The target is an XRE family transcriptional regulator, whose sequence here may be a single domain of the full protein.

Target sequence: MLRQQFSEILLQQKIERGYTYKYISEESGIPLTTVRYALNGGGNVGINVFDKLFDFFEISVNFDVGKGAYFLT

Starting nanobody, numbered sequentially along the chain: QVQLQESGGGLVQPGGSLRLSCAASGTLADMLLLGWYRQAPGKERELVASISRSLRTTYAESVEGRFTISRDNVKNTLYLQMNSLKPEDTAMYYCRDFVSESWGQGTQVTVSS

Here is the predicted structure of the unmutated complex.
Amino acid sequence: MLRQQFSEILLQQKIERGYTYKYISEESGIPLTTVRYALNGGGNVGINVFDKLFDFFEISVNFDVGKGAYFLT
Amino acid sequence: QVQLQESGGGLVQPGGSLRLSCAASGTLADMLLLGWYRQAPGKERELVASISRSLRTTYAESVEGRFTISRDNVKNTLYLQMNSLKPEDTAMYYCRDFVSESWGQGTQVTVSS
Repeated sequence: MLRQQFSEILLQQKIERGYTYKYISEESGIPLTTVRYALNGGGNVGINVFDKLFDFFEISVNFDVGKGAYFLT
Repeated sequence: QVQLQESGGGLVQPGGSLRLSCAASGTLADMLLLGWYRQAPGKERELVASISRSLRTTYAESVEGRFTISRDNVKNTLYLQMNSLKPEDTAMYYCRDFVSESWGQGTQVTVSS
């Protein structure tokens, strides 16, 4: 669920910016197949890969804990 | 391989409305990111709108406020509602599944007085 939402955000950002998978791979240093896998919602991509991709895209991830009961820092 | 088929295009007067539909061979609700592109004669295809599985939408500046992208899981159909149409919206419209990178065959929209 959360991984798929990360993939949705990153793929939509790629599309909006007009980037290729190759460009993202070359500039982030992440292997091309891993970039494709992460953005397309595939498999068991490690959280460290998503962290690098969010850094590359300069995207901040914020969580809203609507009930306030589960805030873990 | 995802197969896509657009429909709903036609000839319409300026200020009019059209609703485009896109049917897919797979389950649209499972597709991570879907969108609409358009291509006018002699121009490159341009992104018009996108919608994620979580219903996060984007729009080109030229259509924002006039077009609405949506998904209907019951009818298994992607839509583009186009209001306040202008002659500049005249183009062949294509739907796309961004994961499979599939294109539809397109549906023509012509806005002319």

Everything below, structures and outcomes alike, comes from computation; no binding was ever measured, so each effect is a model's prediction.

## Variant 1: L32I, R53H, T57I, T58I

This variant makes one replacement in CDR1, L32I, and three in CDR2: R53H, T57I and T58I. Together they are predicted to leave binding about where it was. In the starting design, L32 lies against the target's S7, E8 and N40; I32 keeps E8 and N40 but loses S7. R53 hydrogen-bonds to the target's Q4, whereas H53 makes only slight contact there. Position 57 grazes the target's Q12 in either form, and I58 covers the target's Q12 and E16 just as T58 does. The small losses may be offset within the group, but the contacts do not settle it. The starting design remains the working design.

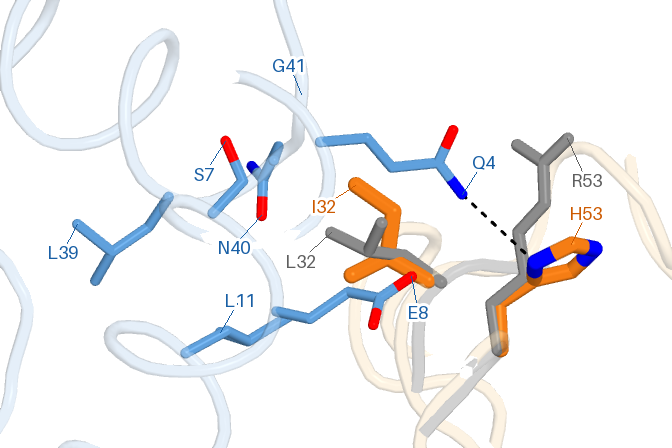
Close-up of L32I and R53H near the target's Q4, S7, E8 and N40, with the old side chains in gray, the new ones in orange and the target's residues in blue. Throughout, dashed lines are the polar contacts of just the one model drawn; the text counts only contacts that most of the models share.

## Variant 2: S52G, R53I, V99I, E101S

Two CDR2 replacements, S52G and R53I, are joined by two in CDR3, V99I and E101S. This combination is expected to hurt binding badly. S52 hydrogen-bonds to the target's E8 and rests against it, while G52, with no side chain, makes only faint contact. E101 forms a salt bridge with the target's R36, and S101 reaches nothing steadily. The other two positions hold up better: I53 lies against the target's Q4, and I99 stays on N40 as V99 does. Losing the charge pair with R36 is a likely contributor, though four simultaneous changes cannot be separated. None is carried forward.

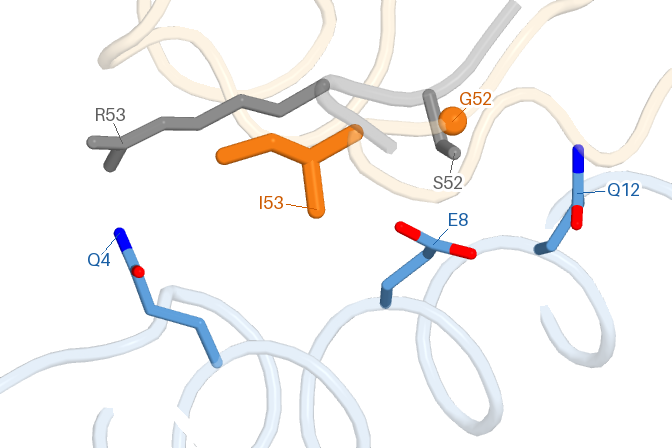
Close-up of R53I and S52G beside the target's Q4, E8 and Q12.

## Variant 3: T58V

Here a single CDR2 residue changes, T58V. The predicted effect is negligible. Both side chains sit against the target's Q12 and E16, and the two are nearly the same size. Threonine's hydroxyl makes no hydrogen bond to the target in the model, which probably explains why exchanging it for a methyl group costs nothing. The working design keeps T58.

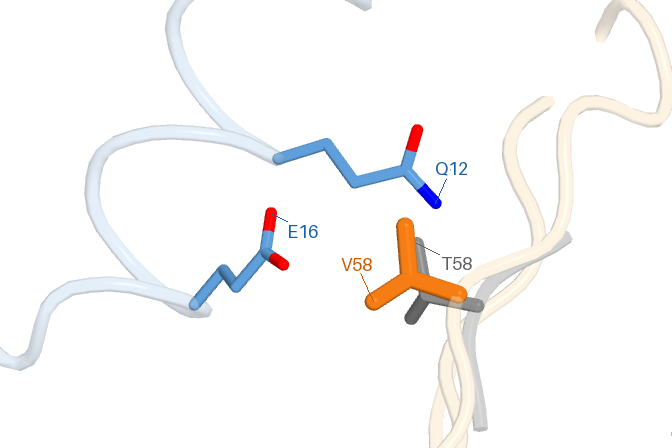
Close-up of T58V next to the target's Q12 and E16.

## Variant 4: L32E, S54Y

This variant pairs L32E in CDR1 with S54Y in CDR2. The pair is predicted to diminish binding severely. In the working design, L32 nestles against the target's S7, E8 and N40, and S54 hydrogen-bonds to E8 through both its backbone and its side chain. With both replacements, the model no longer places the binder reliably, so the new contacts cannot be read. One plausible cause is charge: E32 would bring a negative side chain close to the target's negative E8. The bulk of Y54 may matter as well, and this variant cannot tell the two apart. Both positions stay as they were.

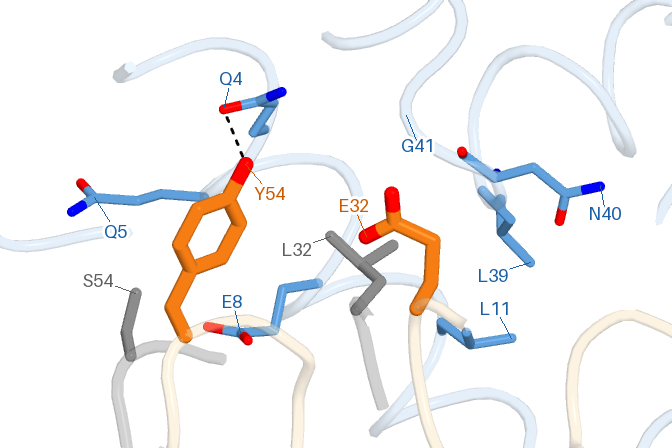
Close-up of L32E and S54Y around the target's Q4, E8, L11 and N40.

## Variant 5: S54A

Position 54 in CDR2 now changes alone, S54A. The replacement is expected to hurt binding, plainly but not drastically. S54 holds the target's E8 with two kinds of hydrogen bond, one from its backbone and one from its side chain. A54 keeps the first and, having no hydroxyl, loses the second. The missing side-chain bond to a charged residue is the likely reason for the decline. S54 stays in the working design.

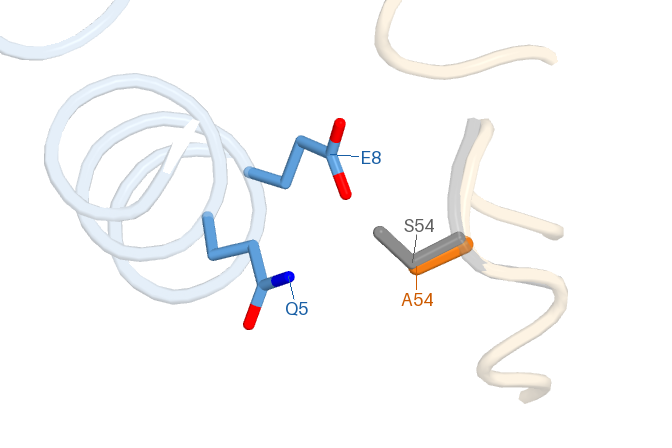
Close-up of S54A beside the target's Q5 and E8.

## Variant 6: R56H

The replacement is R56H, in CDR2. It is predicted to boost binding. R56 hydrogen-bonds to the target's Q12 through backbone and side chain and also lies along it. H56 keeps the backbone hydrogen bond, gives up the rest, and settles against the target's Y70 instead. Histidine's flat aromatic ring probably suits a tyrosine neighbor, and that contact may outweigh what is lost at Q12. H56 enters the working design.

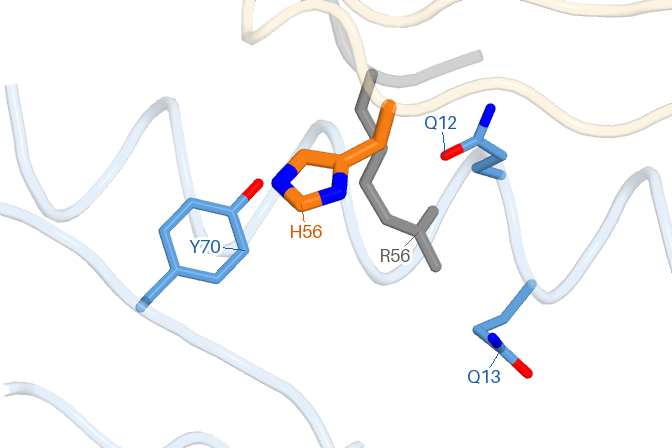
Close-up of R56H near the target's Q12, Q13 and Y70.

## Variant 7: T58Q

Position 58 is revisited with a longer polar side chain, T58Q. The predicted effect is negative. T58 rests on the target's Q12 and E16; Q58 still does, and it adds a hydrogen bond to E16. On contacts alone this should look like a gain, so they do not explain the result. A longer, more flexible side chain may cost more to hold in place than its new bond returns. The working design retains T58.

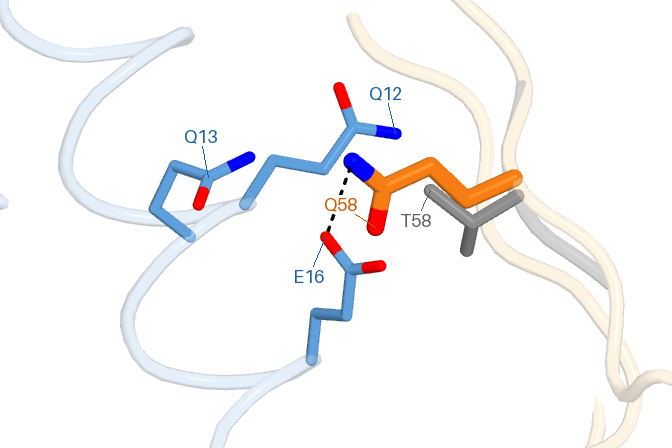
Close-up of T58Q beside the target's Q12, Q13 and E16.

## Variant 8: S50N, T57L

Two CDR2 positions change, S50N and T57L. Binding is expected to suffer, by a clear margin. S50 hydrogen-bonds to the target's Q12, and N50 does so while also reaching E16. L57 loses the light touch on Q12 that T57 has, and the neighboring T58 no longer rests on Q12. The larger side chains may disturb this closely fitted patch, but the variant does not show which one is responsible. S50 and T57 are kept.

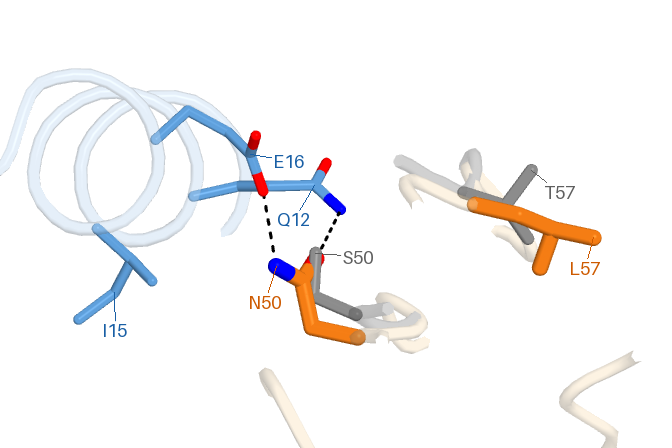
Close-up of S50N and T57L near the target's Q12, I15 and E16.

## Variant 9: S52V

In CDR2, S52V acts alone. It is predicted to diminish binding greatly. S52 sits against the target's E8 in the working design; with V52, the model finds no dependable placement for the binder, so there are no new contacts to compare. Valine offers only a greasy surface where serine offers a hydroxyl, which is probably a poor match for the charged E8. S52 remains.

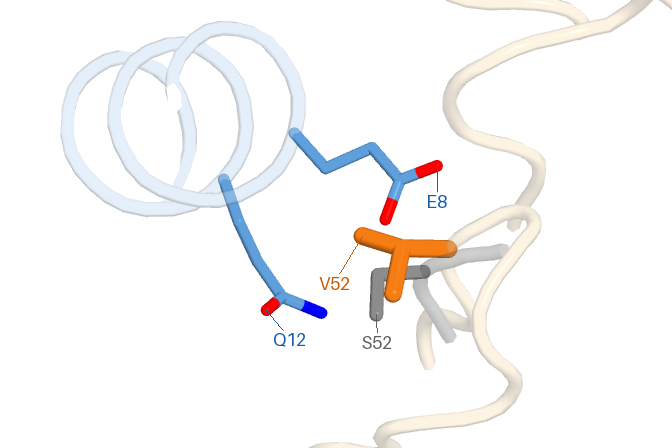
Close-up of S52V beside the target's E8 and Q12.

## Variant 10: S52T, R53K, T57S, T58Q

Four CDR2 residues change together: S52T, R53K, T57S and T58Q. The set is expected to help binding. T52 covers both E8 and Q12 of the target, where S52 covers only E8. K53 keeps a positive charge but touches Q4 and E8 only lightly, whereas R53 is bonded to both. S57 grazes Q12 just as T57 does, and Q58 stays on Q12 but leaves E16. Elsewhere, the binder's L32 now also reaches Q4. Threonine keeps serine's hydroxyl and adds a methyl group, which may account for the wider contact at 52. T58Q was unfavorable alone, so its partners may be compensating for it, but the gain belongs to the set. All four enter the working design.

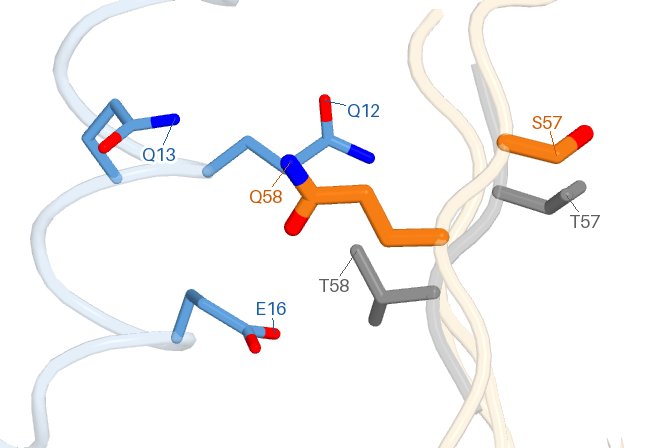
Close-up of T58Q and T57S near the target's Q12, Q13 and E16.

## Variant 11: L32P, S50K

This variant combines L32P in CDR1 with S50K in CDR2. The predicted effect is strongly negative. L32 now rests on the target's Q4, E8 and N40, and S50 hydrogen-bonds to Q12. After the change, the binder's position can no longer be modelled with any certainty. Proline is rigid and lysine is far larger than serine, so either could upset the fit; the variant does not separate them. The working design is unchanged.

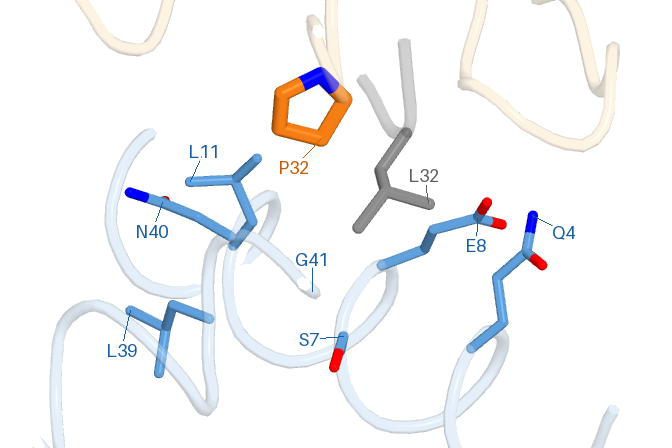
Close-up of L32P around the target's Q4, S7, E8 and N40.

## Variant 12: L28I

The replacement is L28I, in CDR1. No real change in binding is predicted. Neither L28 nor I28 has a steady contact with the target, and the two are the same size and equally greasy, which fits a neutral result. Small gains do appear elsewhere: L32 touches the target's S7, T52 hydrogen-bonds to E8, and K53 hydrogen-bonds to Q4. They bring no clear predicted benefit, a reminder that extra contacts need not mean tighter binding. L28 stays for now.

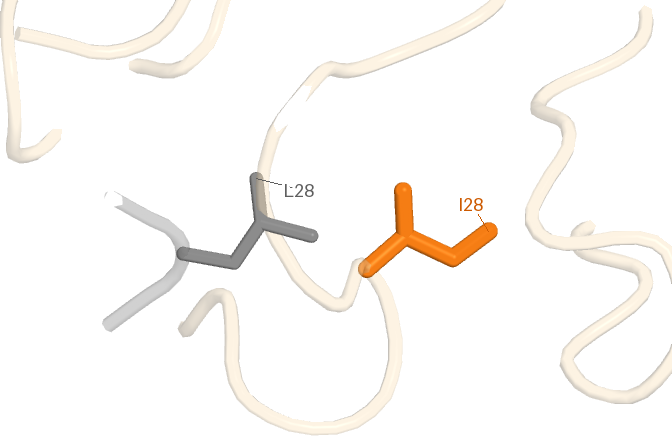
Close-up of L28I, with the old binder laid onto the new pose and no target residue close enough to be drawn.

## Variant 13: I51V

I51V trims one carbon from a CDR2 side chain. The model expects binding to hold level. I51 only brushes the target's Q12, and V51 does the same, while H56 picks up a side-chain hydrogen bond to Q12. So small a change at the edge of the contact probably has little to disturb. I51 is retained.

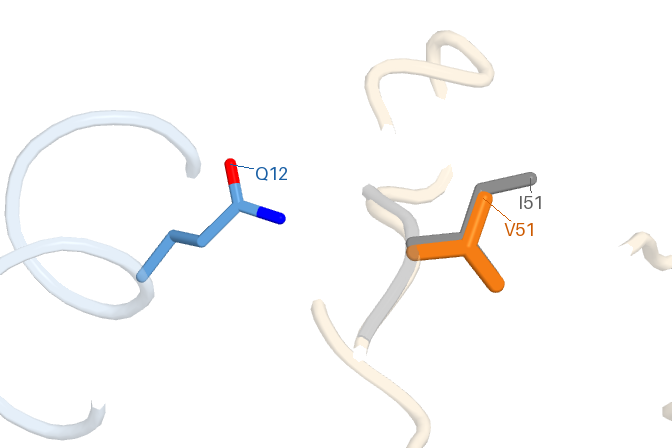
Close-up of I51V beside the target's Q12.

## Variant 14: L33I

In CDR1, L33I swaps one greasy side chain for another of equal size. Even so, it is predicted to hurt binding severely. L33 and I33 both sit against the target's L11, Q12 and I15, so the change does not show at the position itself. Around it, S50 and H56 lose hydrogen bonds to Q12 and T52 no longer rests on Q12, while L32, K53 and Q58 gain contacts with S7, Q4 and Q12. Isoleucine branches closer to the backbone than leucine, and that difference in shape may shift the neighboring loop. L33 stays.

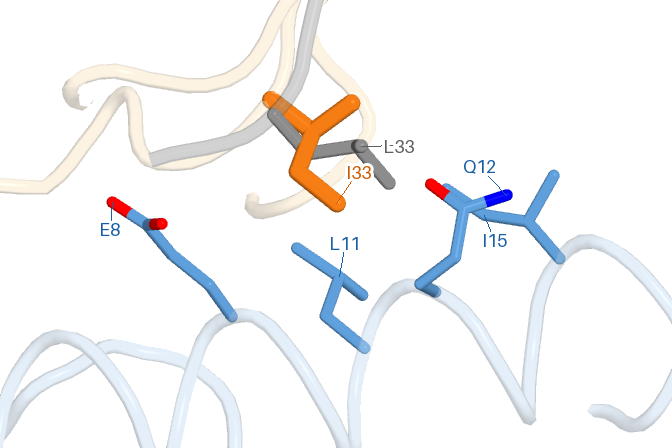
Close-up of L33I against the target's E8, L11, Q12 and I15.

## Variant 15: L32G

CDR1 position 32 is now tested alone with L32G. Binding is expected to fall sharply. L32 lies against the target's Q4, E8 and N40; with G32, no trustworthy arrangement of the complex emerges. Glycine has no side chain to fill that space, so the loss of greasy bulk is the likeliest cause. L32 is kept.

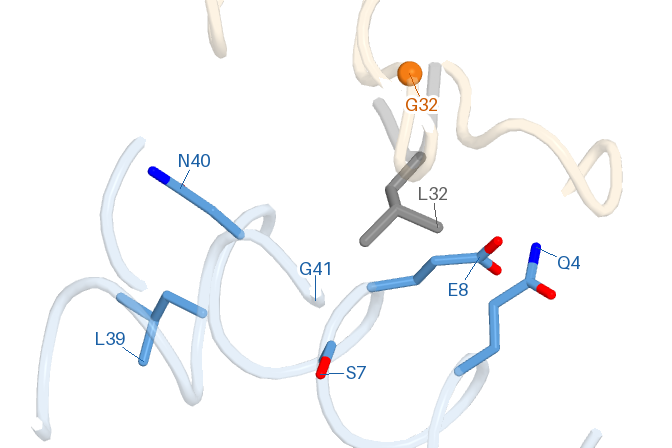
Close-up of L32G near the target's Q4, S7, E8 and N40.

## Variant 16: T52A, S54N, F98Y, V99I

Two CDR2 replacements, T52A and S54N, accompany two in CDR3, F98Y and V99I. The group is predicted to diminish binding by a wide margin. In the working design, T52 covers the target's E8 and Q12, S54 hydrogen-bonds to E8, F98 rests on L11 and I15, and V99 on N40. None of these can be followed into the variant, because the model is unsure where the binder sits. T52A and S54N both alter polar groups facing E8, which may be part of the problem, but no single change can be blamed. All four are set aside.

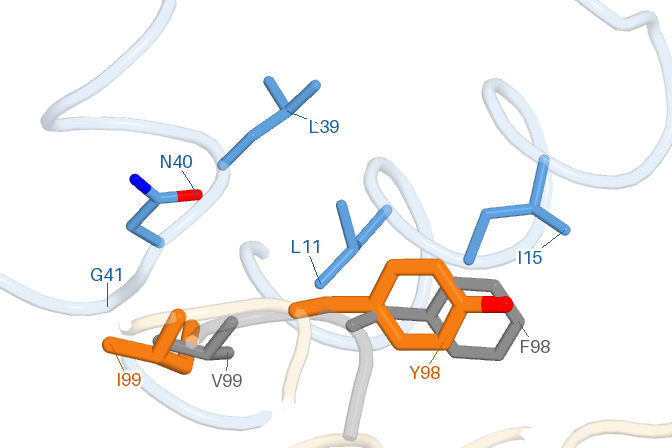
Close-up of F98Y and V99I near the target's L11, I15, L39 and N40.

## Variant 17: S54Y

S54Y returns, this time without a partner. The predicted effect is negative, and large. S54 bonds to the target's E8 through backbone and side chain; Y54 leaves the model without a convincing placement. Tyrosine is much bulkier than serine and probably does not fit so close to the target. Its harm therefore does not depend on the L32E change it accompanied earlier. S54 remains.

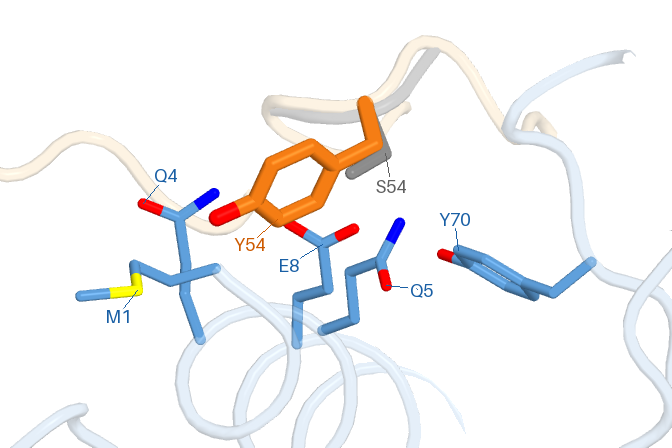
Close-up of S54Y, laid onto the earlier design's pose, with the target's M1, Q4, Q5, E8 and Y70.

## Variant 18: L28I, F98V

L28I in CDR1 is combined with F98V in CDR3. The pair is predicted to boost binding. I28 still has no steady contact with the target, and V98 rests on L11 and I15 as F98 does. The gains elsewhere, from L32 to S7, T52 to E8 and K53 to Q4, also appeared with L28I alone, where they brought no clear benefit. That points to F98V as the likelier source, perhaps because a smaller greasy side chain fits better between L11 and I15. Both replacements enter the working design.

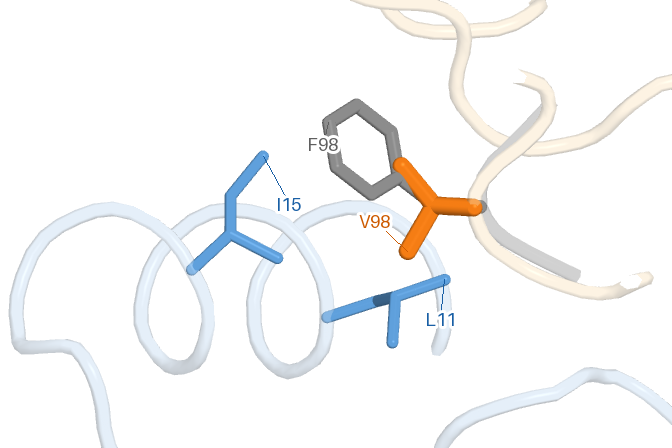
Close-up of F98V against the target's L11 and I15.

## The final design

The last working design is also the best overall, and it is predicted to bind far better than the starting nanobody. It differs by L28I, S52T, R53K, R56H, T57S, T58Q and F98V.

Final design: QVQLQESGGGLVQPGGSLRLSCAASGTIADMLLLGWYRQAPGKERELVASITKSLHSQYAESVEGRFTISRDNVKNTLYLQMNSLKPEDTAMYYCRDVVSESWGQGTQVTVSS

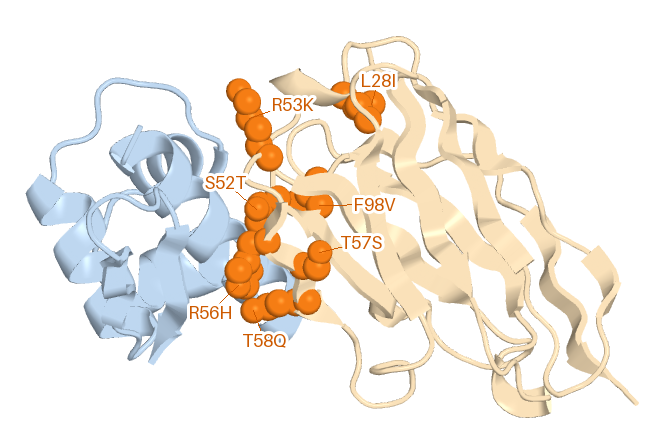
The whole final complex, with the target in pale blue, the binder in pale orange and the side chains that differ from the start as orange spheres.

## What this target wants from a binder

The predictions favor a greasy core flanked by small polar groups. Leucine is the safest choice at 32 and 33. At 32, glycine alone is predicted to be very damaging, while isoleucine was tolerated within a group; at 33, even isoleucine is strongly disfavored. At 98, valine looks better than phenylalanine against the target's L11 and I15, though it was tested only alongside the apparently neutral L28I.

Around the target's E8, compact side chains with a hydroxyl are preferred. Position 54 wants serine: alanine weakens the prediction and tyrosine ruins it. Position 52 accepts serine or threonine but not valine. At 50, serine serves well, and the larger asparagine and lysine appeared only in unfavorable pairs. At 56, histidine is favored over arginine, probably for its contact with Y70.

Other lessons are less certain. E101 pairs with the target's R36, and its one replacement, by serine, came in a failing group, so keeping the negative charge is prudent. Position 53 carries a positive charge in every working design, but its own contribution was never isolated. At 58, threonine and valine are equivalent, while glutamine hurts alone and is carried only as part of a helpful set; restoring threonine in the final design remains untested.

Above all, the predictions advise against bulk at 54, loss of the side chain at 32, and a purely greasy side chain at 52 facing E8.